Substitutions in a nanobody against Pichia kudriavzevii phenylalanine--tRNA ligase

The nanobody covered a patch of Pichia kudriavzevii phenylalanine--tRNA ligase centred on a short proline-lysine-threonine loop between two strands. Aromatic and charged side chains flanked this loop, and the end of the target chain lay nearby.

Target sequence: MYPLCLMSLDKRFISQFKENQISIFKPYSKYPGSQRDISFWLPKTEDGNLVKLHENDLMEIVRENAGDLVESVKLTDEFVHPKTGKHSQTYRINYQSMDRNITNDEVNVMNDKTREELVEKFGVQLR

Starting nanobody sequence: QVQLVESGGGLVQAGDSLRLSCAASGLTSSDDVMGWFRQAPGREREFVASINWGDGDTYGTDSVKGRFAISRDNAKNTMYLQMNSLKPEDTAVYYCAAASLDDDSPDWDYWGQGTQVTVSS

In silico complex, binder last:
């Protein structure tokens, strides 16, 4: 109800205020995050071009399965296999709650659903 | 023990076709890849094309796309390189190679002795 309630009770928010004025208004979670990597080979379209997959596409899938628990999605690695010419991407997904700890079992379920949808929607081969 | 034996090289004229063969023994894993390399005099060995044994996908360098085709015969455990529209620049010793796909290493584990292809103008 009142915006000042967010600033008065969280020690991490107070500590941030002491360090840097620009960063003092960014909220922090006191609960640890959980990280998962998803790696896959991109398929080709019928005309031989790579299927296009962007970070926003993956973020949409992750949010469908994890809602507000997804903190970030980042492309962390990309290469062409030197022997086969297949194109690989690796995304790092950070899960984090502002309100509670999240369990490994919860994250694994959400991550498994994300992996399944990637295959279904984009035709990737998980690695 | 993996053994690779190339054959089919020779002297041909520019514009001719030639088919190389690589007889393999000891390759049984669906994770393996086989490929062709070539080395012209005074140059480094270069990748030409590959075929994945697990899914049959092929991959080739831009310099030979549309002219060379890699294939295999599982019954004979033999890989082929069909070379069409040959140019003098294709003159080289052609090597058969094999590797596991267990890692992303660019290194190939097994090599044949090579077969000479010479394309005269």
């Amino acid at each position: 109800m009142y915006p000042l309630c967010l600033m008065s009770l969280d020690k991490r928010f107070i500590s941030q205020f002491k360090e840097n004025q620009i960063s003092i208004f960014k909220p922090y979670s006191k609960y640890p995050g959980s990280q998962r990597d998803i790696s896959f080979w991109l398929p080709k379209t019928e005309d031989g071009n790579l299927v296009k997959l962007h970070e926003n596409d993956l973020m949409e899938i992750v949010r469908e399965n994890a809602g507000d628990l997804v903190e970030s999605v980042k492309l962390t690695d990309e290469f062409v296999h030197p022997k086969t010419g297949k194109h690989s991407q690796t995304y790092r997904i950070n899960y984090q709650s502002m309100d509670r700890n999240i369990t490994n079992d919860e994250v694994n379920v959400m991550n498994d659903k994300t992996r399944e949808e990637l295959v279904e929607k984009f035709g990737v081969q998980l690695r | 023990q993996v053994q690779l034996v190339e054959s089919g090289g020779g002297l041909v004229q520019a514009g001719d076709s030639l088919r190389l063969s690589c007889a393999a023994s000891g390759l049984t894993s669906s994770d393996d890849v086989m490929g062709w390399f070539r080395q012209a005099p005074g140059r480094e060995r270069e990748f030409v094309a590959s075929i994945n044994w697990g899914d049959g996908d092929t991959y080739g360098t831009d310099s030979v796309k549309g002219r060379f085709a890699i294939s295999r015969d599982n019954a004979k455990n033999t890989m082929y390189l069909q070379m069409n529209s040959l140019k003098p620049e294709d003159t080289a010793v052609y090597y058969c190679a094999a590797a596991s796909l267990d890692d992303d290493s660019p290194d190939w584990d097994y090599w044949g002795q090579g077969t000479q292809v010479t394309v005269s103008s």

Residues are numbered sequentially along each chain, without an antibody numbering scheme. Nothing was measured in the laboratory: the structures were computed, and each effect was judged from the modelled interface.

In the starting design, all three of the binder's complementarity-determining regions (CDRs) converged on target Lys83. Binder Val33, Ala99, Leu101 and Trp108 lay against it, while Ser50, Ser105 and Asp107 formed hydrogen bonds with it. Each variant was made from and compared with the reference, the best design up to that point, which at first was the starting nanobody. All substitutions were in the binder.

(1) Asp55Phe, in CDR2, was predicted to weaken binding. The aspartate had formed a salt bridge with target Lys86, which an uncharged ring cannot do. Losing that pairing was a plausible cause, although the variant could not be placed reliably on the target. The starting design remained the reference.

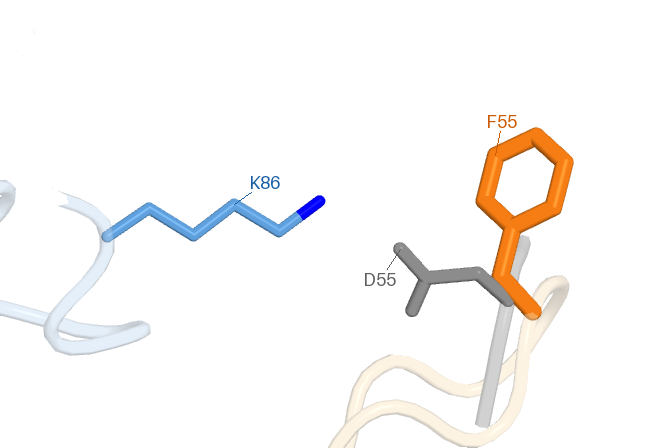
Asp55Phe beside target Lys86, with the old side chain in gray, the new one in orange and the target residue in blue. Here and below, any dashes link polar atoms that lie close in one sampled model; the discussion ignores those that don't recur across predictions.

(2) Ser100Asp, in CDR3, was predicted to be neutral. The serine had only grazed target Lys83, so there may have been little to lose. The variant's binding geometry was uncertain, leaving it unclear whether the new carboxylate found a partner, and the substitution was not kept.

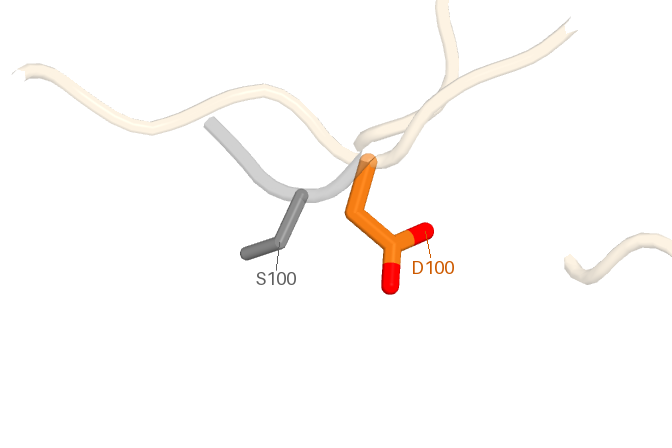
Ser100Asp, with no target residue near enough to be drawn.

(3) The CDR3 substitution Ser105Tyr was predicted to be deleterious. Serine had hydrogen-bonded to target Lys83 through its backbone, and no dependable arrangement emerged with tyrosine. A large ring may have kept the main chain from approaching as closely. The reference was unchanged.

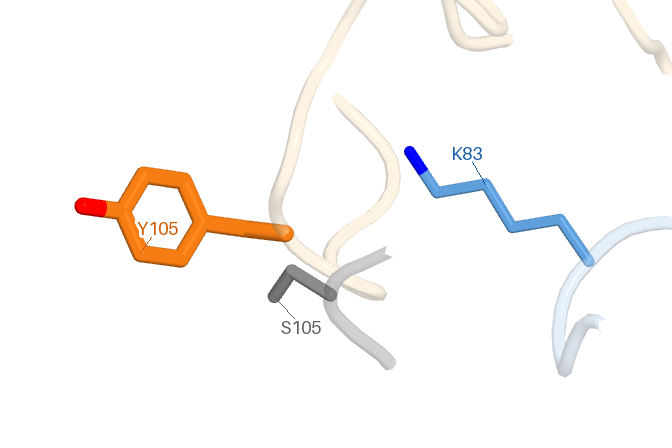
Ser105Tyr shown with target Lys83.

(4) Asn52Asp, in CDR2, was predicted to strengthen binding. Asparagine had made only marginal contact with target Thr84 and Lys86, whereas aspartate formed a salt bridge with Lys86. Binder Asp57 also came to rest against that lysine. Because asparagine and aspartate have nearly the same shape, the gain probably came from setting a negative charge beside a positive one. This variant became the reference.

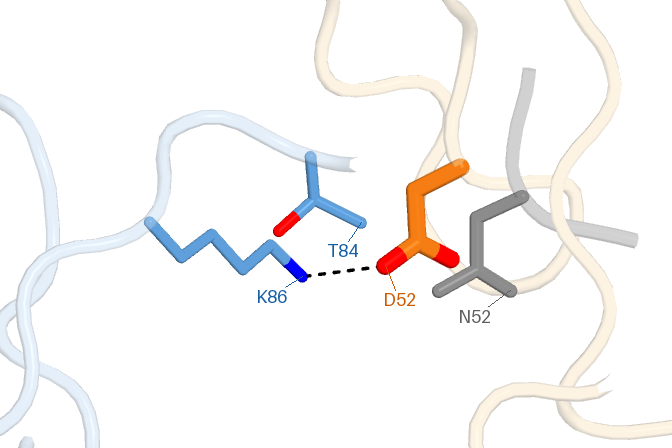
Asn52Asp with target Thr84 and Lys86.

(5) With Asp52 in place, Asp55Phe was predicted to weaken binding greatly. It again removed the salt bridge from position 55 to target Lys86, and the complex could not be modelled with confidence. Binder Asp52 apparently could not make up for the loss, and the variant was discarded.

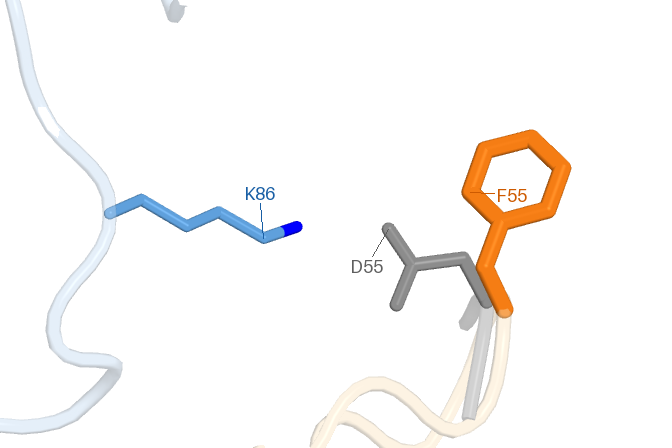
Asp55Phe near target Lys86, with the variant laid onto the earlier design's pose.

(6) Pro106Ser, in CDR3, was predicted to leave binding essentially unchanged. Proline had rested against target Pro82, and serine did the same. In this setting a small side chain seemed sufficient, even without the rigidity of the proline ring. The reference retained proline.

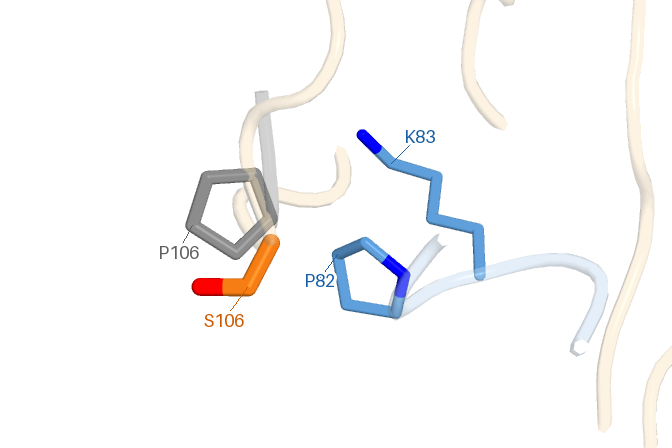
Pro106Ser beside target Pro82 and Lys83.

(7) Asp104Arg, a charge reversal in CDR3, was predicted to be beneficial. Aspartate had lain against target Phe79 and formed a salt bridge with target Arg127. Arginine kept the Phe79 contact and paired instead with target Asp77, although its positive charge now sat close to that of Arg127. Elsewhere, binder Asp57 gained a salt bridge to target Lys86, and binder Leu101 met target His81. Together these gains presumably outweighed the repulsion. The variant, carrying Asp52 and Arg104, became the reference.

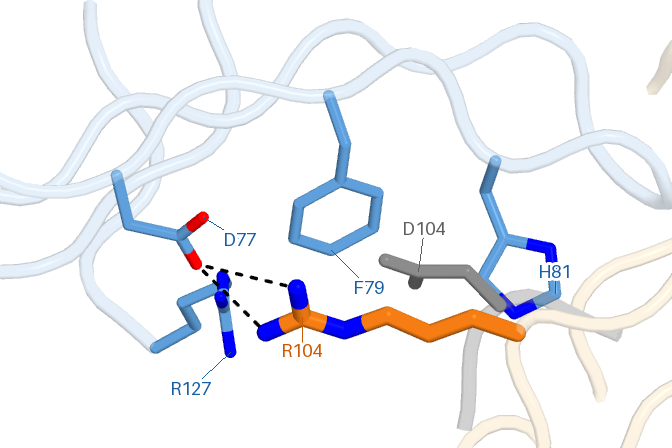
Asp104Arg among target Asp77, Phe79, His81 and Arg127, with the old binder laid onto the new pose.

(8) The predicted effect of Asp55Gln was neutral. Glutamine gave up the salt bridge to target Lys86 and lay against target Gln125 instead. With binder Asp52 and Asp57 both now paired with the lysine, a third carboxylate may have become dispensable. The substitution was not carried forward.

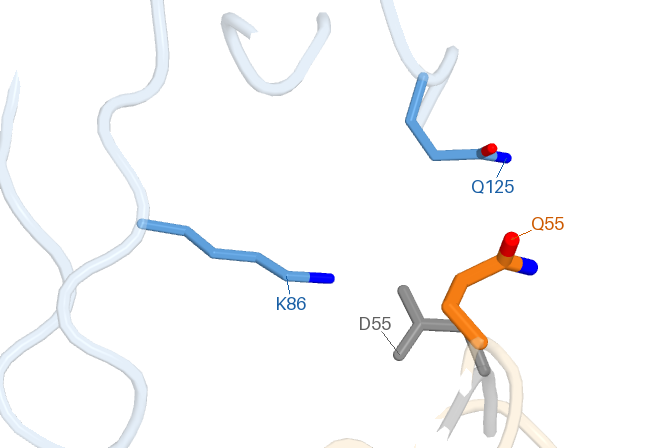
Asp55Gln with target Lys86 and Gln125.

(9) Pro106Ser, repeated in the reference containing Arg104, was predicted to be neutral. Where proline had packed against target Pro82, serine only brushed Pro82 and Lys83. That packing therefore seemed to contribute little in this design, and the reference stayed as it was.

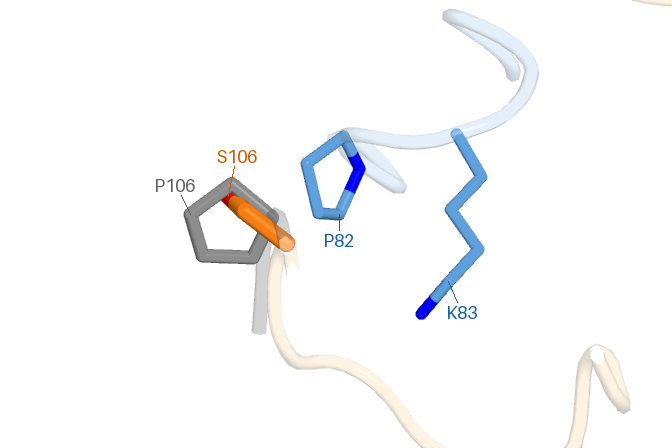
Pro106Ser shown with target Pro82 and Lys83.

(10) Asp55Glu, which kept the charge and added a methylene group, was predicted to weaken binding. Like glutamine, glutamate lost the salt bridge to target Lys86 and contacted target Gln125. Since the similarly sized glutamine had been tolerated, the likely cost was holding a charge at the interface without an opposite charge to balance it. The variant was set aside.

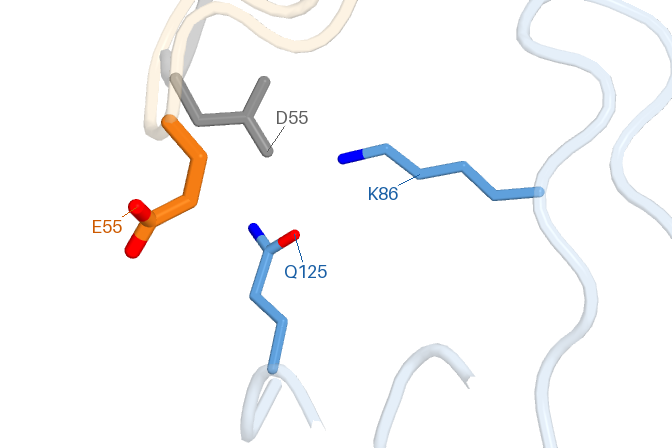
Asp55Glu beside target Lys86 and Gln125.

(11) Pro106Ile was predicted to be strongly deleterious. Proline had contacted target Pro82, but the isoleucine variant had no reliable placement from which to read new contacts. Given the earlier tolerance of serine, the branched bulk of isoleucine was a likelier cause than loss of the ring alone. Proline was retained.

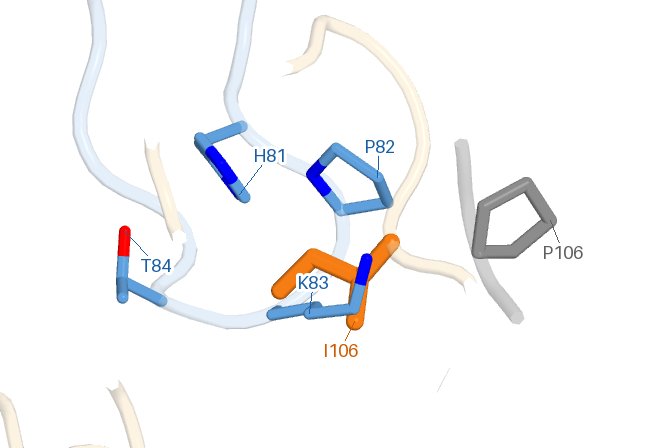
Pro106Ile laid onto the earlier design's pose, with target His81, Pro82, Lys83 and Thr84.

(12) In the reference containing Asp52 and Arg104, Asp55Phe was predicted to strengthen binding greatly. The salt bridge from position 55 to target Lys86 gave way to packing against target Trp41 and Gln125, and binder Asp57 gained a hydrogen bond to Gln125. The broad indole of tryptophan is a natural partner for a phenyl ring. This design differed from variant 5 only by Asp104Arg, so a change in CDR3 had reversed the effect of one in CDR2. Possibly the Asp57 salt bridge that accompanied Arg104 kept Lys86 satisfied and freed position 55 for aromatic packing. This variant became the reference.

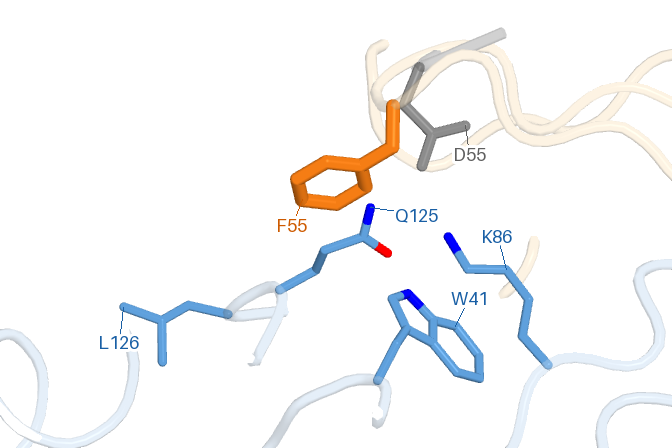
Asp55Phe among target Trp41, Lys86, Gln125 and Leu126.

(13) Ser105Asp was predicted to weaken binding sharply. The backbone hydrogen bond from position 105 to target Lys83 survived, but binder Phe55 lost its contact with target Trp41, and binder Asp103 lost a backbone hydrogen bond it had been making to Lys83. Binder Arg104 was no longer close to target Arg127, a relief that evidently did not compensate. The carboxylate may have shifted how the whole nanobody sat, and it was not kept.

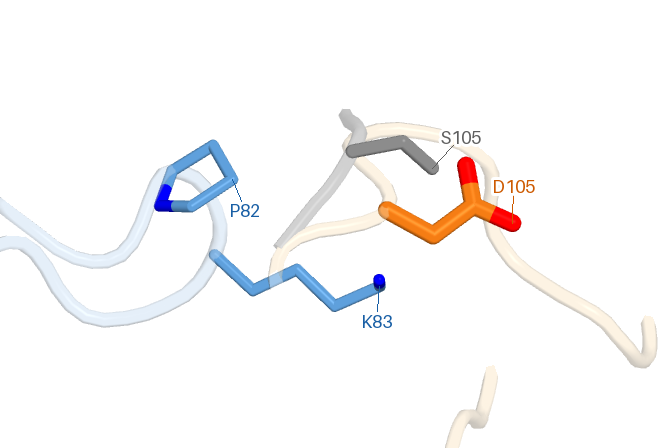
Ser105Asp with target Pro82 and Lys83.

(14) For Asp107Glu, in CDR3, no appreciable change in binding was predicted. Both residues hydrogen-bonded to target Lys83 through the backbone, which probably explained why a longer acidic side chain made little difference. The reference kept aspartate.

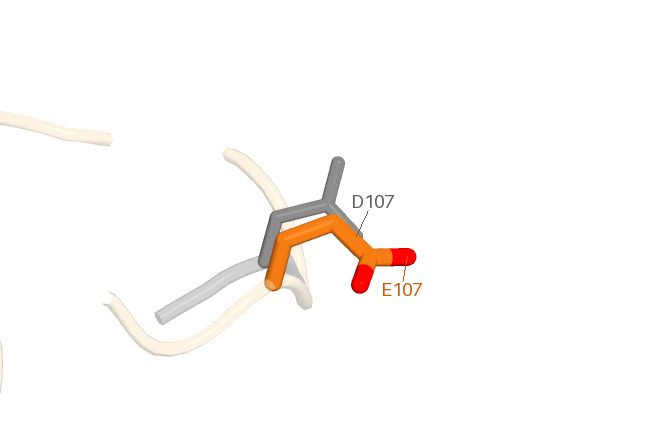
Asp107Glu, with no target residue within drawing distance.

(15) Pro106Ser, now in the presence of Phe55, was predicted to be deleterious. Proline had only skimmed target Pro82 and Lys83 in this reference, while serine packed against Pro82, so the contacts did not explain the result. Proline's restraint on the backbone may have mattered more here than in the earlier designs. The variant was dropped.

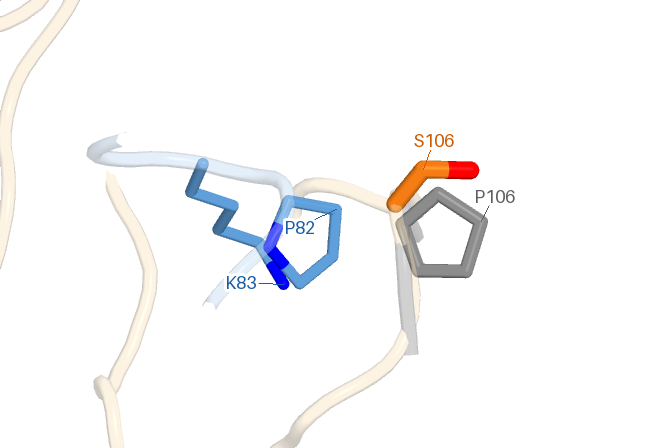
Pro106Ser near target Pro82 and Lys83.

(16) Asp103Trp, in CDR3, was predicted to be highly deleterious. The backbone of Asp103 had formed hydrogen bonds with target His81 and Lys83, whereas the variant's position on the target was uncertain. The bulky indole, or the loss of the carboxylate, may have disturbed the loop shape that those bonds required. Aspartate stayed.

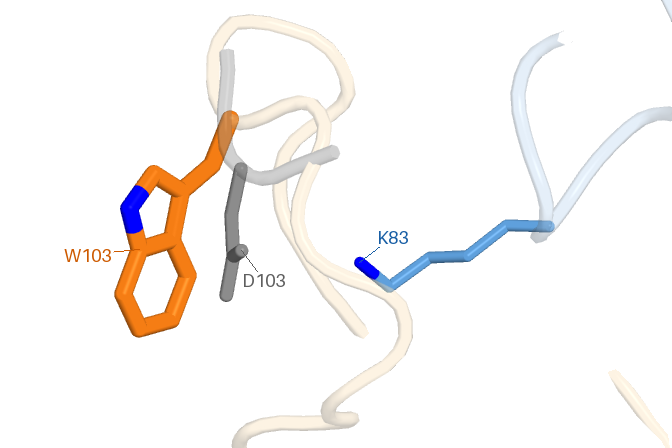
Asp103Trp beside target Lys83.

(17) Introduced into the current reference, Ser105Tyr was predicted to weaken binding severely. Serine had still made its backbone hydrogen bond to target Lys83, and tyrosine again gave no trustworthy model of the complex. Together with the aspartate variant, this suggested that the position had little room for anything larger than serine, which was retained.

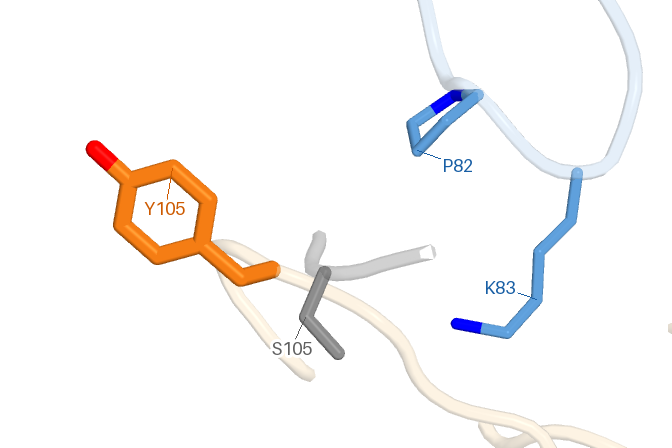
Ser105Tyr laid onto the earlier design's pose, with target Pro82 and Lys83.

(18) Leu101Phe, in CDR3, was predicted to weaken binding greatly. Leucine had both packed against target His81 and hydrogen-bonded to it through the backbone. The variant could not be positioned with confidence, but a wider, rigid ring may have been unable to fit while preserving that bond. The substitution was rejected.

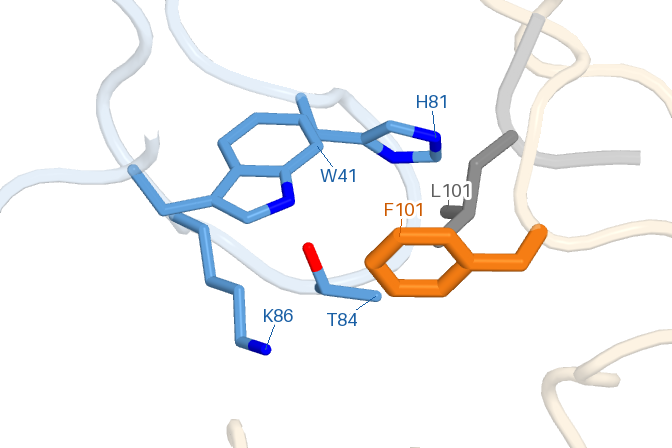
Leu101Phe among target Trp41, His81, Thr84 and Lys86.

The best design overall was variant 12, which combined Asn52Asp, Asp55Phe and Asp104Arg. It was predicted to bind far better than the starting nanobody, although its interface was modelled with only moderate confidence.

Final nanobody sequence: QVQLVESGGGLVQAGDSLRLSCAASGLTSSDDVMGWFRQAPGREREFVASIDWGFGDTYGTDSVKGRFAISRDNAKNTMYLQMNSLKPEDTAVYYCAAASLDDRSPDWDYWGQGTQVTVSS

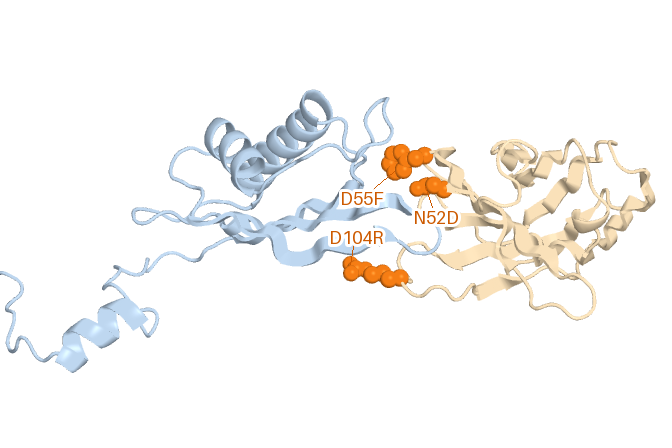
The whole final complex, with the target in pale blue, the binder in pale orange and the side chains from Asn52Asp, Asp55Phe and Asp104Arg as orange spheres.

Taken together, the predictions favored a binder that enclosed target Lys83 and its loop. Binder Val33, Ala99 and Trp108 packed around that lysine, Ser50 bonded to its backbone, and Tyr59 covered target Thr84 and Gly85, though none of these positions was varied. CDR3 held target His81 and Lys83 through backbone hydrogen bonds from positions 101, 103, 105 and 107. The preferred side chains in this stretch were leucine at 101, aspartate at 103, a small serine at 105 and proline at 106, while either acidic residue served at 107.

Around this core, the predictions favored carboxylates at binder positions 52 and 57 for target Lys86, and arginine at 104 for target Asp77 and Phe79. An aromatic ring at binder position 55, facing target Trp41 and Gln125, was favored only once Arg104 had joined Asp52. The changes to avoid, by the same predictions, were phenylalanine at 55 without that support, glutamate at 55, aspartate at 105, and added bulk at 101, 103, 105 or 106.